Client: This site on an SMI1/KNR4 family protein from Bacillota mixes leucine, proline and tyrosine surfaces with charged glutamates, lysines and arginines. How does a nanobody cover the greasy parts while satisfying the polar groups beside them?

The target sequence: MTIVELEKELNKIGVPKELYSLMIGGFPNEKLCIVKEESWQVYYSERGHKSGLNVFDTEADACEFFLRKMKRYSTI

The starting nanobody: QLQLVESGGGLVQAGGSMRLSCAASGTVSLLLVGWHRQAPGKQRELVAKIVKGHTYYDDSVKGRFTISRDNTKNTVYLQMNSLKVEDTAVYYCAAQLTLRYPELYWGQGTQVTVSS

This is the structural model for those sequences.
């Protein structure tokens, strides 16, 4: 799964766009974030700081983890 | 701990209207607030929710129900118009405090009965 495929899947299942950030990074308010630095990182950004950092060697593993976290917020 | 208290349920004729209220205890911001319902013999299902100021509705209630929030009273409302017999259910208020810890807090529920 790629970032492009992840974004399409999140839209398809109705996850609110307000809850995630793809390939932007930084400190957005109350979002799950995915970025590529030296490795793939998935983290929660809340109130100006990062938490719950998970690191992955591959895009596929990071995207699957991200999608699994976001599925509970699907529109139904 | 967050506590949610629903009110406003009862008996109403089909085509009628009813407003549910959910008072949330505490002063913390809520990431997500919403209404779910459970009809007899069915699973609990989402009706409507507010996520960071954006509203979302199940297709079965879109155009008939309106979710809103009064920040000054820490209260969430569900305005239900054009009620149908199939809207009969126990309605539960739900809220979530943070994205990282996605546990939902639930109210006790309020019965809505729509008669024909």
């Amino acid at each position: 799964m790629t970032i492009v495929e992840l974004e399409k899947e999140l839209n398809k299942i109705g996850v609110p766009k307000e809850l995630y950030s793809l390939m932007i990074g930084g400190f957005p308010n109350e979002k799950l974030c995915i970025v590529k630095e030296e490795s793939w990182q998935v983290y929660y950004s809340e109130r100006g700081h990062k938490s719950g950092l998970n690191v992955f060697d591959t895009e596929a593993d990071a995207c699957e983890f991200f999608l699994r976290k976001m599925k509970r917020y699907s529109t139904i | 701990q967050l506590q949610l208290v629903e009110s406003g349920g009862g008996l109403v004729q089909a085509g009628g209207s009813m407003r549910l209220s959910c008072a949330a205890s505490g002063t913390v911001s809520l990431l997500l607030v919403g209404w779910h319902r459970q009809a007899p013999g069915k699973q609990r299902e989402l009706v409507a929710k507010i996520v960071k100021g954006h509203t979302y509705y199940d297709d079965s209630v879109k155009g008939r129900f309106t979710i809103s929030r009064d920040n000054t009273k820490n209260t969430v409302y569900l305005q239900m118009n054009s009620l149908k017999v199939e809207d009969t259910a126990v309605y539960y208020c739900a809220a979530q405090l943070t994205l990282r810890y996605p546990e939902l807090y639930w109210g006790q529920g309020t019965q809505v009965t729509v008669s024909s």

Consultant: Every structure and effect on binding here is computed rather than measured. Numbering runs sequentially along each chain, not by an antibody scheme. Initially, binder CDR1 meets target Leu19 and Glu30, CDR2 lies around target Pro16 and Glu18, and CDR3 reaches target Tyr44 and Tyr73.

Client: The first round is L31F/E103D. Binder Leu31 in CDR1 touches target Leu19 and Glu30, while Glu103 in CDR3 has no steady partner. Is the variant predicted to bind more or less avidly than the start?

Consultant: Far more avidly, and it becomes the working design. Binder Phe31 lies against target Leu19 and Tyr73. Binder Leu32 also gains Tyr73, and binder Lys49 hydrogen-bonds to the target Arg72 backbone, though binder Val51 loses packing. The ring may reseat the interface around Tyr73, but the mutations are not separated.

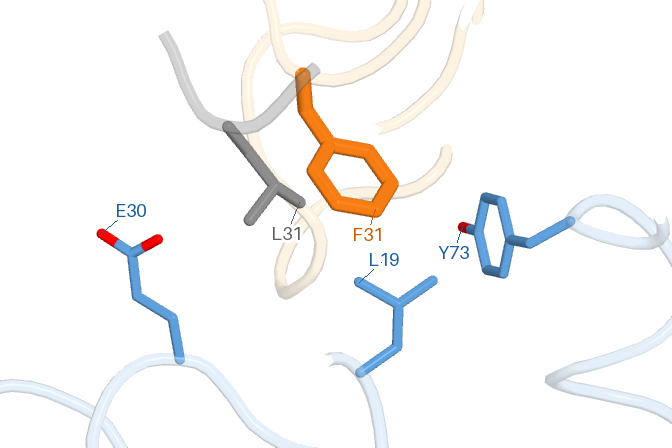
L31F beside target Leu19, Glu30 and Tyr73, with the old side chain gray, the new one orange and target residues blue. Each close-up shows one of several predicted models, with close polar atoms joined by dashes; the text goes by what most predictions agree on, which may be fewer bonds.

Client: Binder Phe31 has those contacts, Lys49 in CDR2 bonds to the backbone of target Arg72 and Ser74, and Arg100 in CDR3 touches target Tyr44 and bonds to Ser51. Sort F31A/K49Y/R100V by prediction: stronger binder, weaker binder or no change.

Consultant: Much weaker, so the working design stays. No reliable bound arrangement emerges. Removing a ring and two hydrogen-bonding side chains together probably strips away too much.

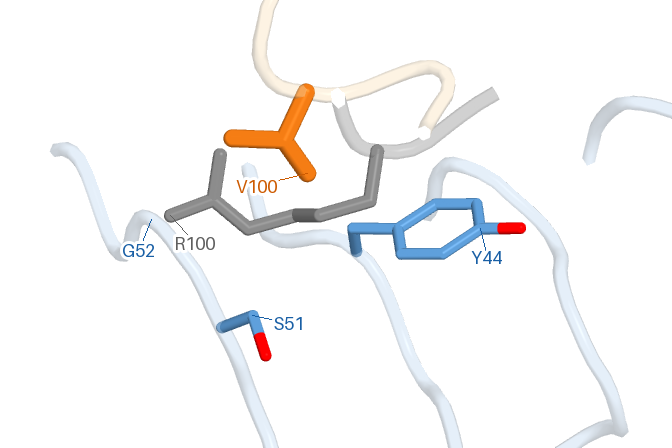
R100V with target Tyr44, Ser51 and Gly52.

Client: In binder CDR2, Lys52 rests on target Leu19, and Tyr56 on target Thr75 and Ile76. Label K52F/Y56M as a predicted gain, loss or neutral.

Consultant: A large loss, and it is dropped. The binder's placement becomes uncertain, so contacts cannot show which mutation is responsible.

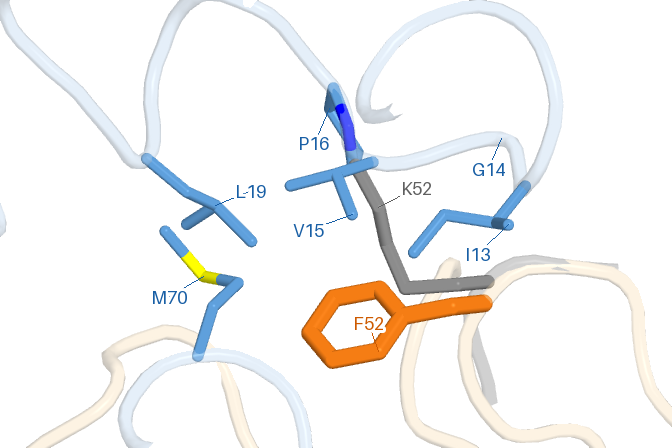
K52F near target Pro16, Leu19 and Met70, with the old binder laid onto the new pose.

Client: F31M/Y56T/R100Y changes the binder residues touching target Leu19 and Tyr73, Thr75 and Ile76, and Tyr44 and Ser51, respectively. Is it expected to bind more tightly?

Consultant: No, predicted binding is far weaker, and it is set aside. It has no dependable docking position, perhaps because three contact patches are disturbed at once.

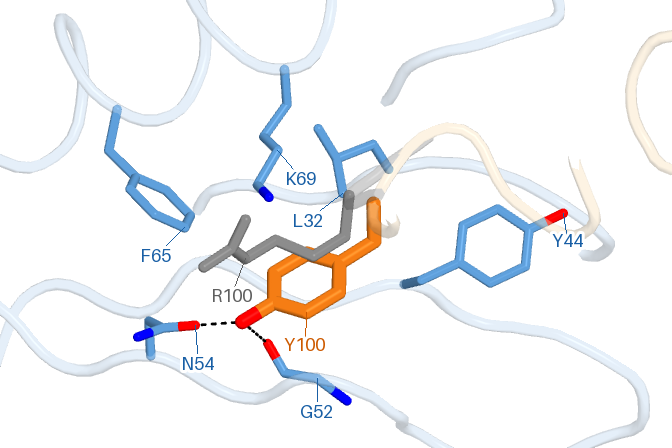
R100Y near target Leu32, Tyr44 and Phe65, with the old binder laid onto the new pose.

Client: Binder Val51 in CDR2 only grazes target Pro16, Leu19, Tyr73 and Thr75. Does V51F reduce predicted binding?

Consultant: No, it increases it, and V51F joins the working design. Phe51 now sits firmly against those same residues, and binder Leu99 gains target Leu19. The larger ring probably fills a mostly nonpolar hollow that valine leaves partly empty.

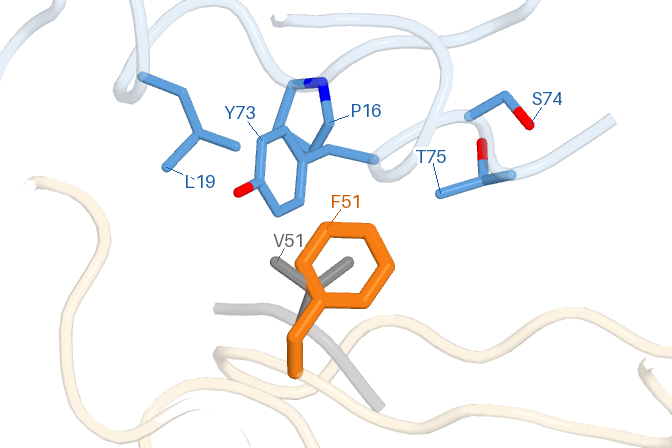
V51F among target Pro16, Leu19, Tyr73 and Thr75.

Client: R100W replaces the binder arginine that leans on target Tyr44 and bonds to Ser51. Is modelled binding more or less avid?

Consultant: Far less avid, so arginine stays. Tryptophan contacts target Glu30, Tyr44 and Glu46, bonding to Glu46, but the Ser51 bond goes and binder Leu99 leaves target Leu19. A bulky, rigid ring may sit poorly at this polar edge, despite its new contacts.

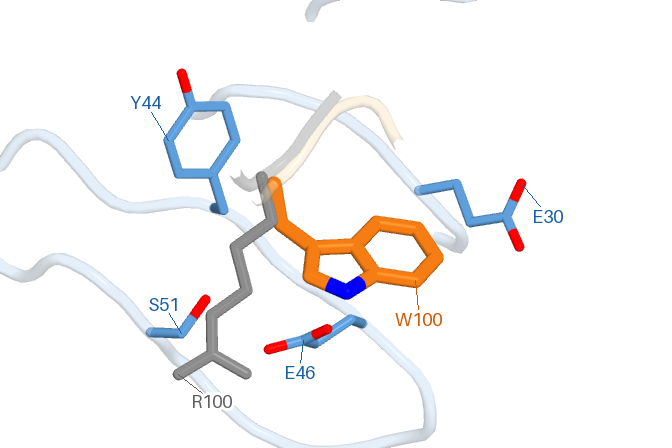
R100W with target Glu30, Tyr44, Glu46 and Ser51.

Client: Binder Pro102 in CDR3 hydrogen-bonds through its backbone to target Arg72. Where do the predictions put P102Y: stronger, weaker or no change?

Consultant: No appreciable change, and it is not adopted. Tyrosine keeps the bond and adds packing against target Lys69 and Arg72, while binder Leu99 again loses target Leu19. These effects may cancel. It also suggests that losing Leu19 does not by itself explain the tryptophan result.

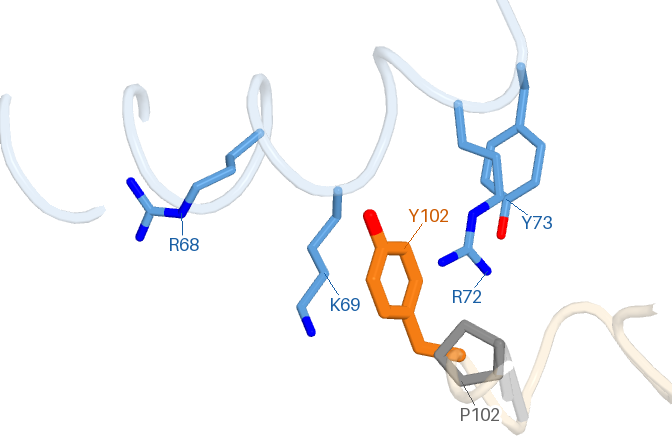
P102Y with target Arg68, Lys69, Arg72 and Tyr73.

Client: Binder Tyr56 covers target Thr75 and Ile76, and Leu104 in CDR3 lies against target Arg72. Is Y56N/L104S a computed gain, loss or neutral?

Consultant: A large loss, so neither is kept. Asn56 touches Thr75 and bonds to its backbone but misses Ile76. Ser104 has no steady contact, and binder Leu32 also lets go of Arg72. The new bond probably cannot repay the lost packing.

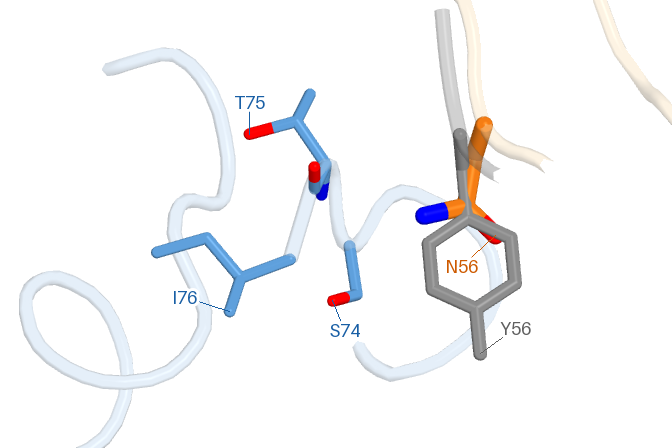
Y56N beside target Ser74, Thr75 and Ile76.

Client: Now L32F/F51I/L99I. Binder Leu32 in CDR1 touches target Arg72 and Tyr73, Phe51 occupies its hollow, and Leu99 in CDR3 meets target Leu19, Lys31, Tyr44 and Tyr73. Is tighter binding predicted?

Consultant: No, far weaker binding, and the working design stands. Phe32 keeps leucine's partners, but Ile51 retains only Tyr73, and Ile99 trades Leu19 and Lys31 for target Met70. Binder Lys52 gains a salt bridge to target Glu30. Uncovering Leu19 from two sides is a plausible cause.

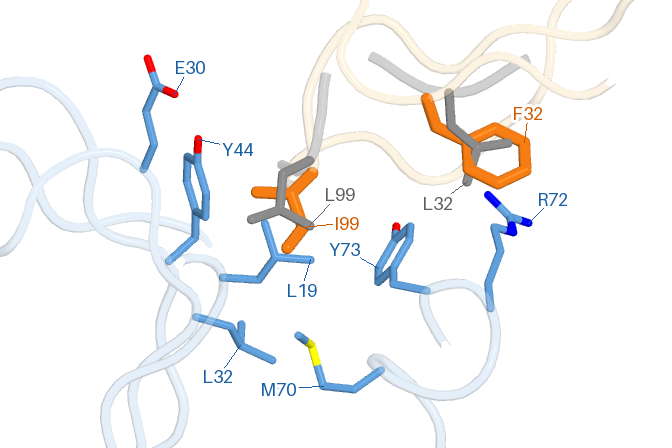
L99I and L32F with target Leu19, Tyr44, Met70, Arg72 and Tyr73.

Client: In binder CDR2, Lys49 bonds to the target backbone at Arg72 and Ser74, and His54 touches target Pro16 and Thr75. Does K49L/H54Q reduce expected binding?

Consultant: Yes, sharply, and it is discarded. The complex has no trustworthy geometry. Leucine's side chain cannot donate hydrogen bonds to backbone carbonyls, which may matter, though glutamine could share the blame.

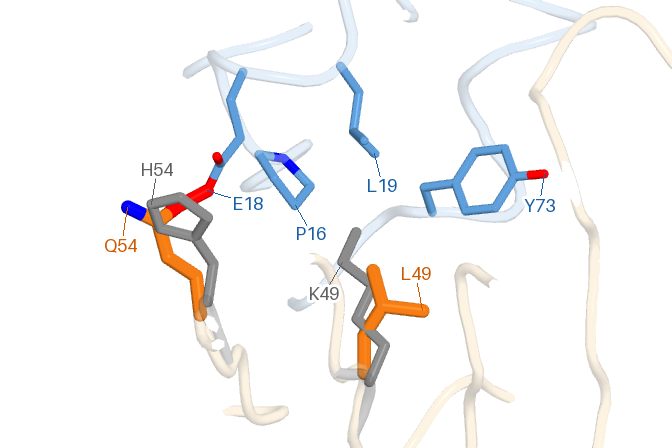
K49L and H54Q near target Pro16, Glu18, Leu19 and Tyr73, with the old binder laid onto the new pose.

Client: H54V/L99M alters that same histidine and the binder leucine against target Leu19, Lys31, Tyr44 and Tyr73. Is it predicted to bind more or less avidly?

Consultant: Less avidly, so it is not carried forward. Met99 keeps those partners and adds target Leu32, whereas Val54 keeps target Thr75 but loses Pro16. The shorter reach at binder position 54 may be the cost, or methionine's greater flexibility.

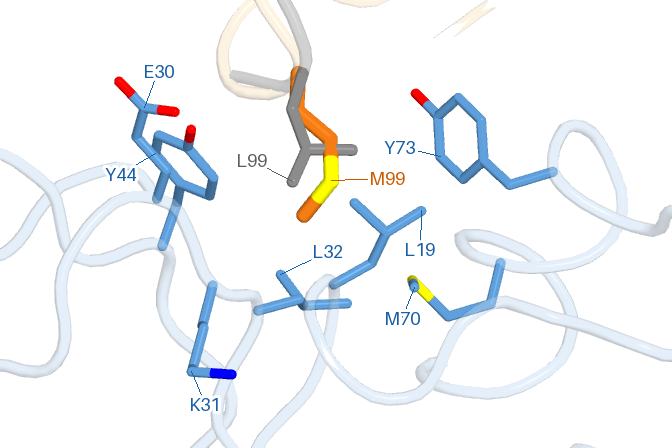
L99M among target Leu19, Lys31, Leu32, Tyr44 and Tyr73.

Client: Binder Phe51 contacts target Pro16, Leu19, Tyr73 and Thr75, and Leu104 contacts target Arg72. Sort F51W/L104Y as a stronger, weaker or unchanged binder.

Consultant: A much weaker one, by prediction, and both mutations are dropped. No convincing pose remains. Tryptophan may overfill the hollow, or tyrosine may fit badly beside Arg72.

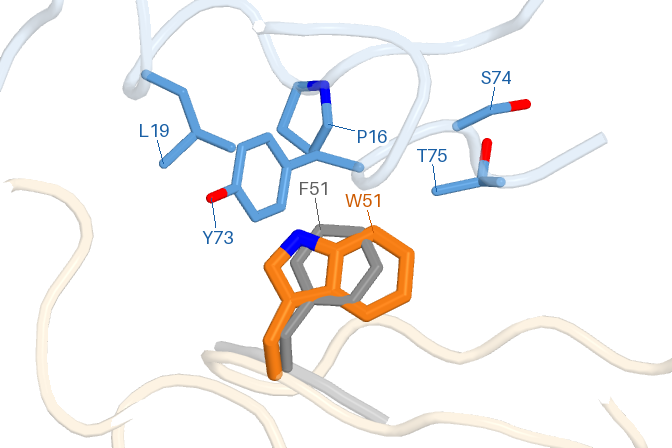
F51W with target Pro16, Leu19, Tyr73 and Thr75.

Client: Y56V/R100T replaces binder Tyr56, on target Thr75 and Ile76, and Arg100, on target Tyr44 and Ser51. Gain, loss or neutral?

Consultant: About neutral in predicted binding, and the working design is unchanged. Val56 keeps Thr75, while Thr100 keeps Tyr44 and bonds to target Glu46. Neither original side chain seems indispensable, and a compact polar residue may suit this edge better than tryptophan does.

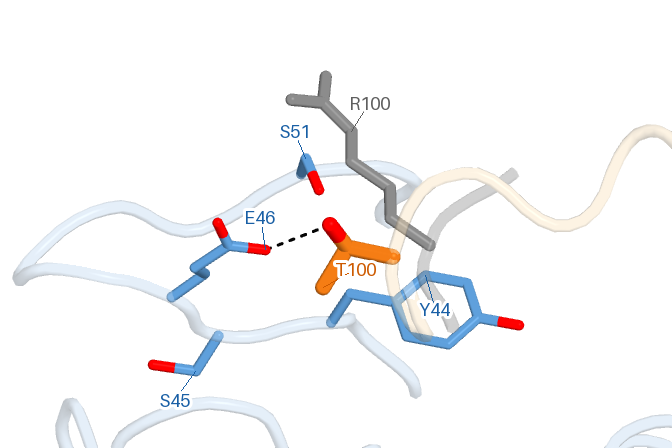
R100T with target Tyr44, Glu46 and Ser51.

Client: Binder Leu32 and Leu104 both touch target Arg72, and Leu32 also meets target Tyr73. Does L32M/L104I bind more tightly in the predictions?

Consultant: No, far more weakly, so both leucines stay. Neither replacement holds a steady contact. Since both remain hydrophobic, shape appears to matter here beyond greasiness.

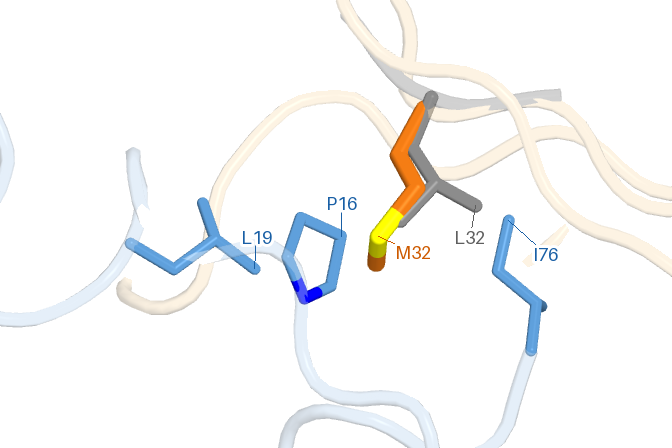
L32M with target Pro16, Leu19 and Ile76, with the old binder laid onto the new pose.

Client: Binder His54 touches target Pro16 and Thr75, Thr98 in CDR3 has no steady partner, and the Pro102 backbone bonds to target Arg72. Does H54Y/T98S/P102Y reduce computed binding?

Consultant: No, it increases it, and all three enter the working design. Tyr54 keeps histidine's partners and adds packing and a hydrogen bond with target Glu18. Ser98 makes no lasting contact, Tyr102 lies along target Lys69 and Arg72, and binder Arg100 loses its bond to target Ser51. Because P102Y alone changes little, Tyr54 is the likeliest contributor, although it is not isolated.

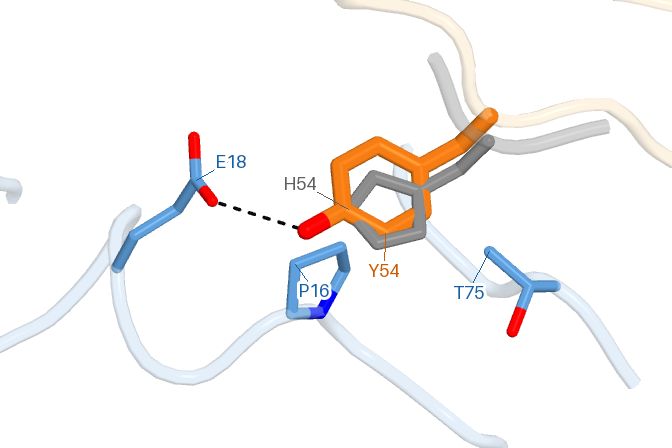
H54Y beside target Pro16, Glu18 and Thr75.

Client: Binder Tyr56 still rests on target Thr75 and Ile76, and Leu104 on target Arg72. Is Y56F/L104G expected to bind more or less avidly?

Consultant: Far less avidly, and it is rejected. The binder cannot be placed with confidence. Glycine removes the side chain against Arg72 and may loosen CDR3, though the missing tyrosine hydroxyl could also count.

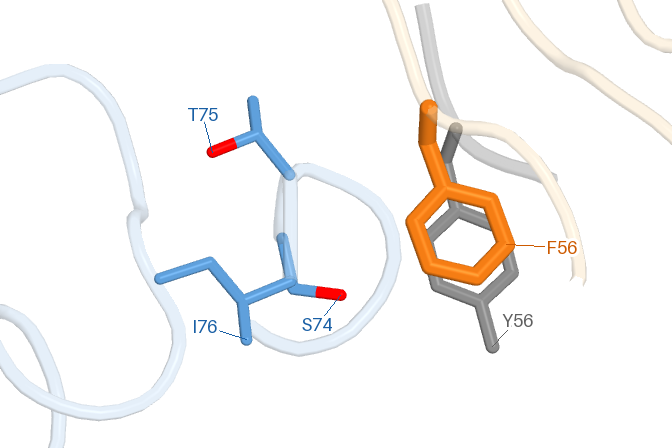
Y56F with target Ser74, Thr75 and Ile76.

Client: Which design comes out best overall?

Consultant: The one carrying L31F/V51F/H54Y/T98S/P102Y/E103D. Its predicted binding is far better than the start's, with a confidently modelled interface.

Its sequence: QLQLVESGGGLVQAGGSMRLSCAASGTVSLFLVGWHRQAPGKQRELVAKIFKGYTYYDDSVKGRFTISRDNTKNTVYLQMNSLKVEDTAVYYCAAQLSLRYYDLYWGQGTQVTVSS

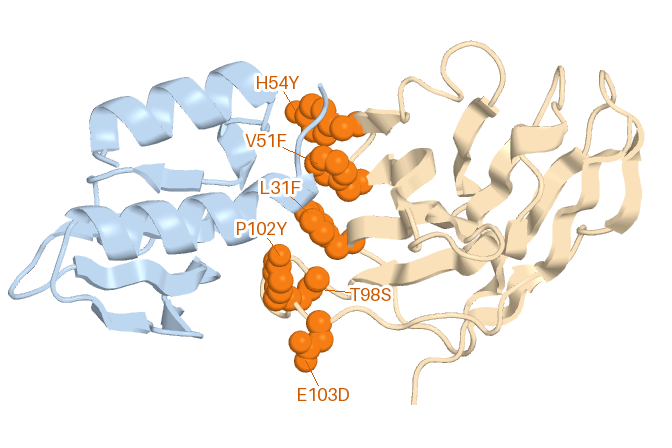
The whole final complex, with the target pale blue, the binder pale orange and side chains that differ from the start as orange spheres.

Client: What does this target want from a binder?

Consultant: The predictions favor a fitted hydrophobic cover over target Leu19 and Tyr73, made of binder Phe31, Phe51 and Leu99, with the clearest evidence for Phe51. They favor leucines at binder positions 32 and 104 against target Arg72. Around that cover sit polar partners: binder Lys49 bonds to the target backbone at Arg72 and Ser74, binder Gln96 to target Arg72 and Tyr73, and binder Tyr54 and Lys52 engage target Glu18 by a hydrogen bond and a salt bridge.

Binder position 102 accepts proline or tyrosine, and positions 56 and 100 tolerate valine and threonine together. The predictions argue against tryptophan at 100. They also disfavor replacing binder Lys49, Leu32, Leu99 or Leu104, shrinking Phe31 or swapping Phe51 for isoleucine or tryptophan, though those warnings rest on combined mutations.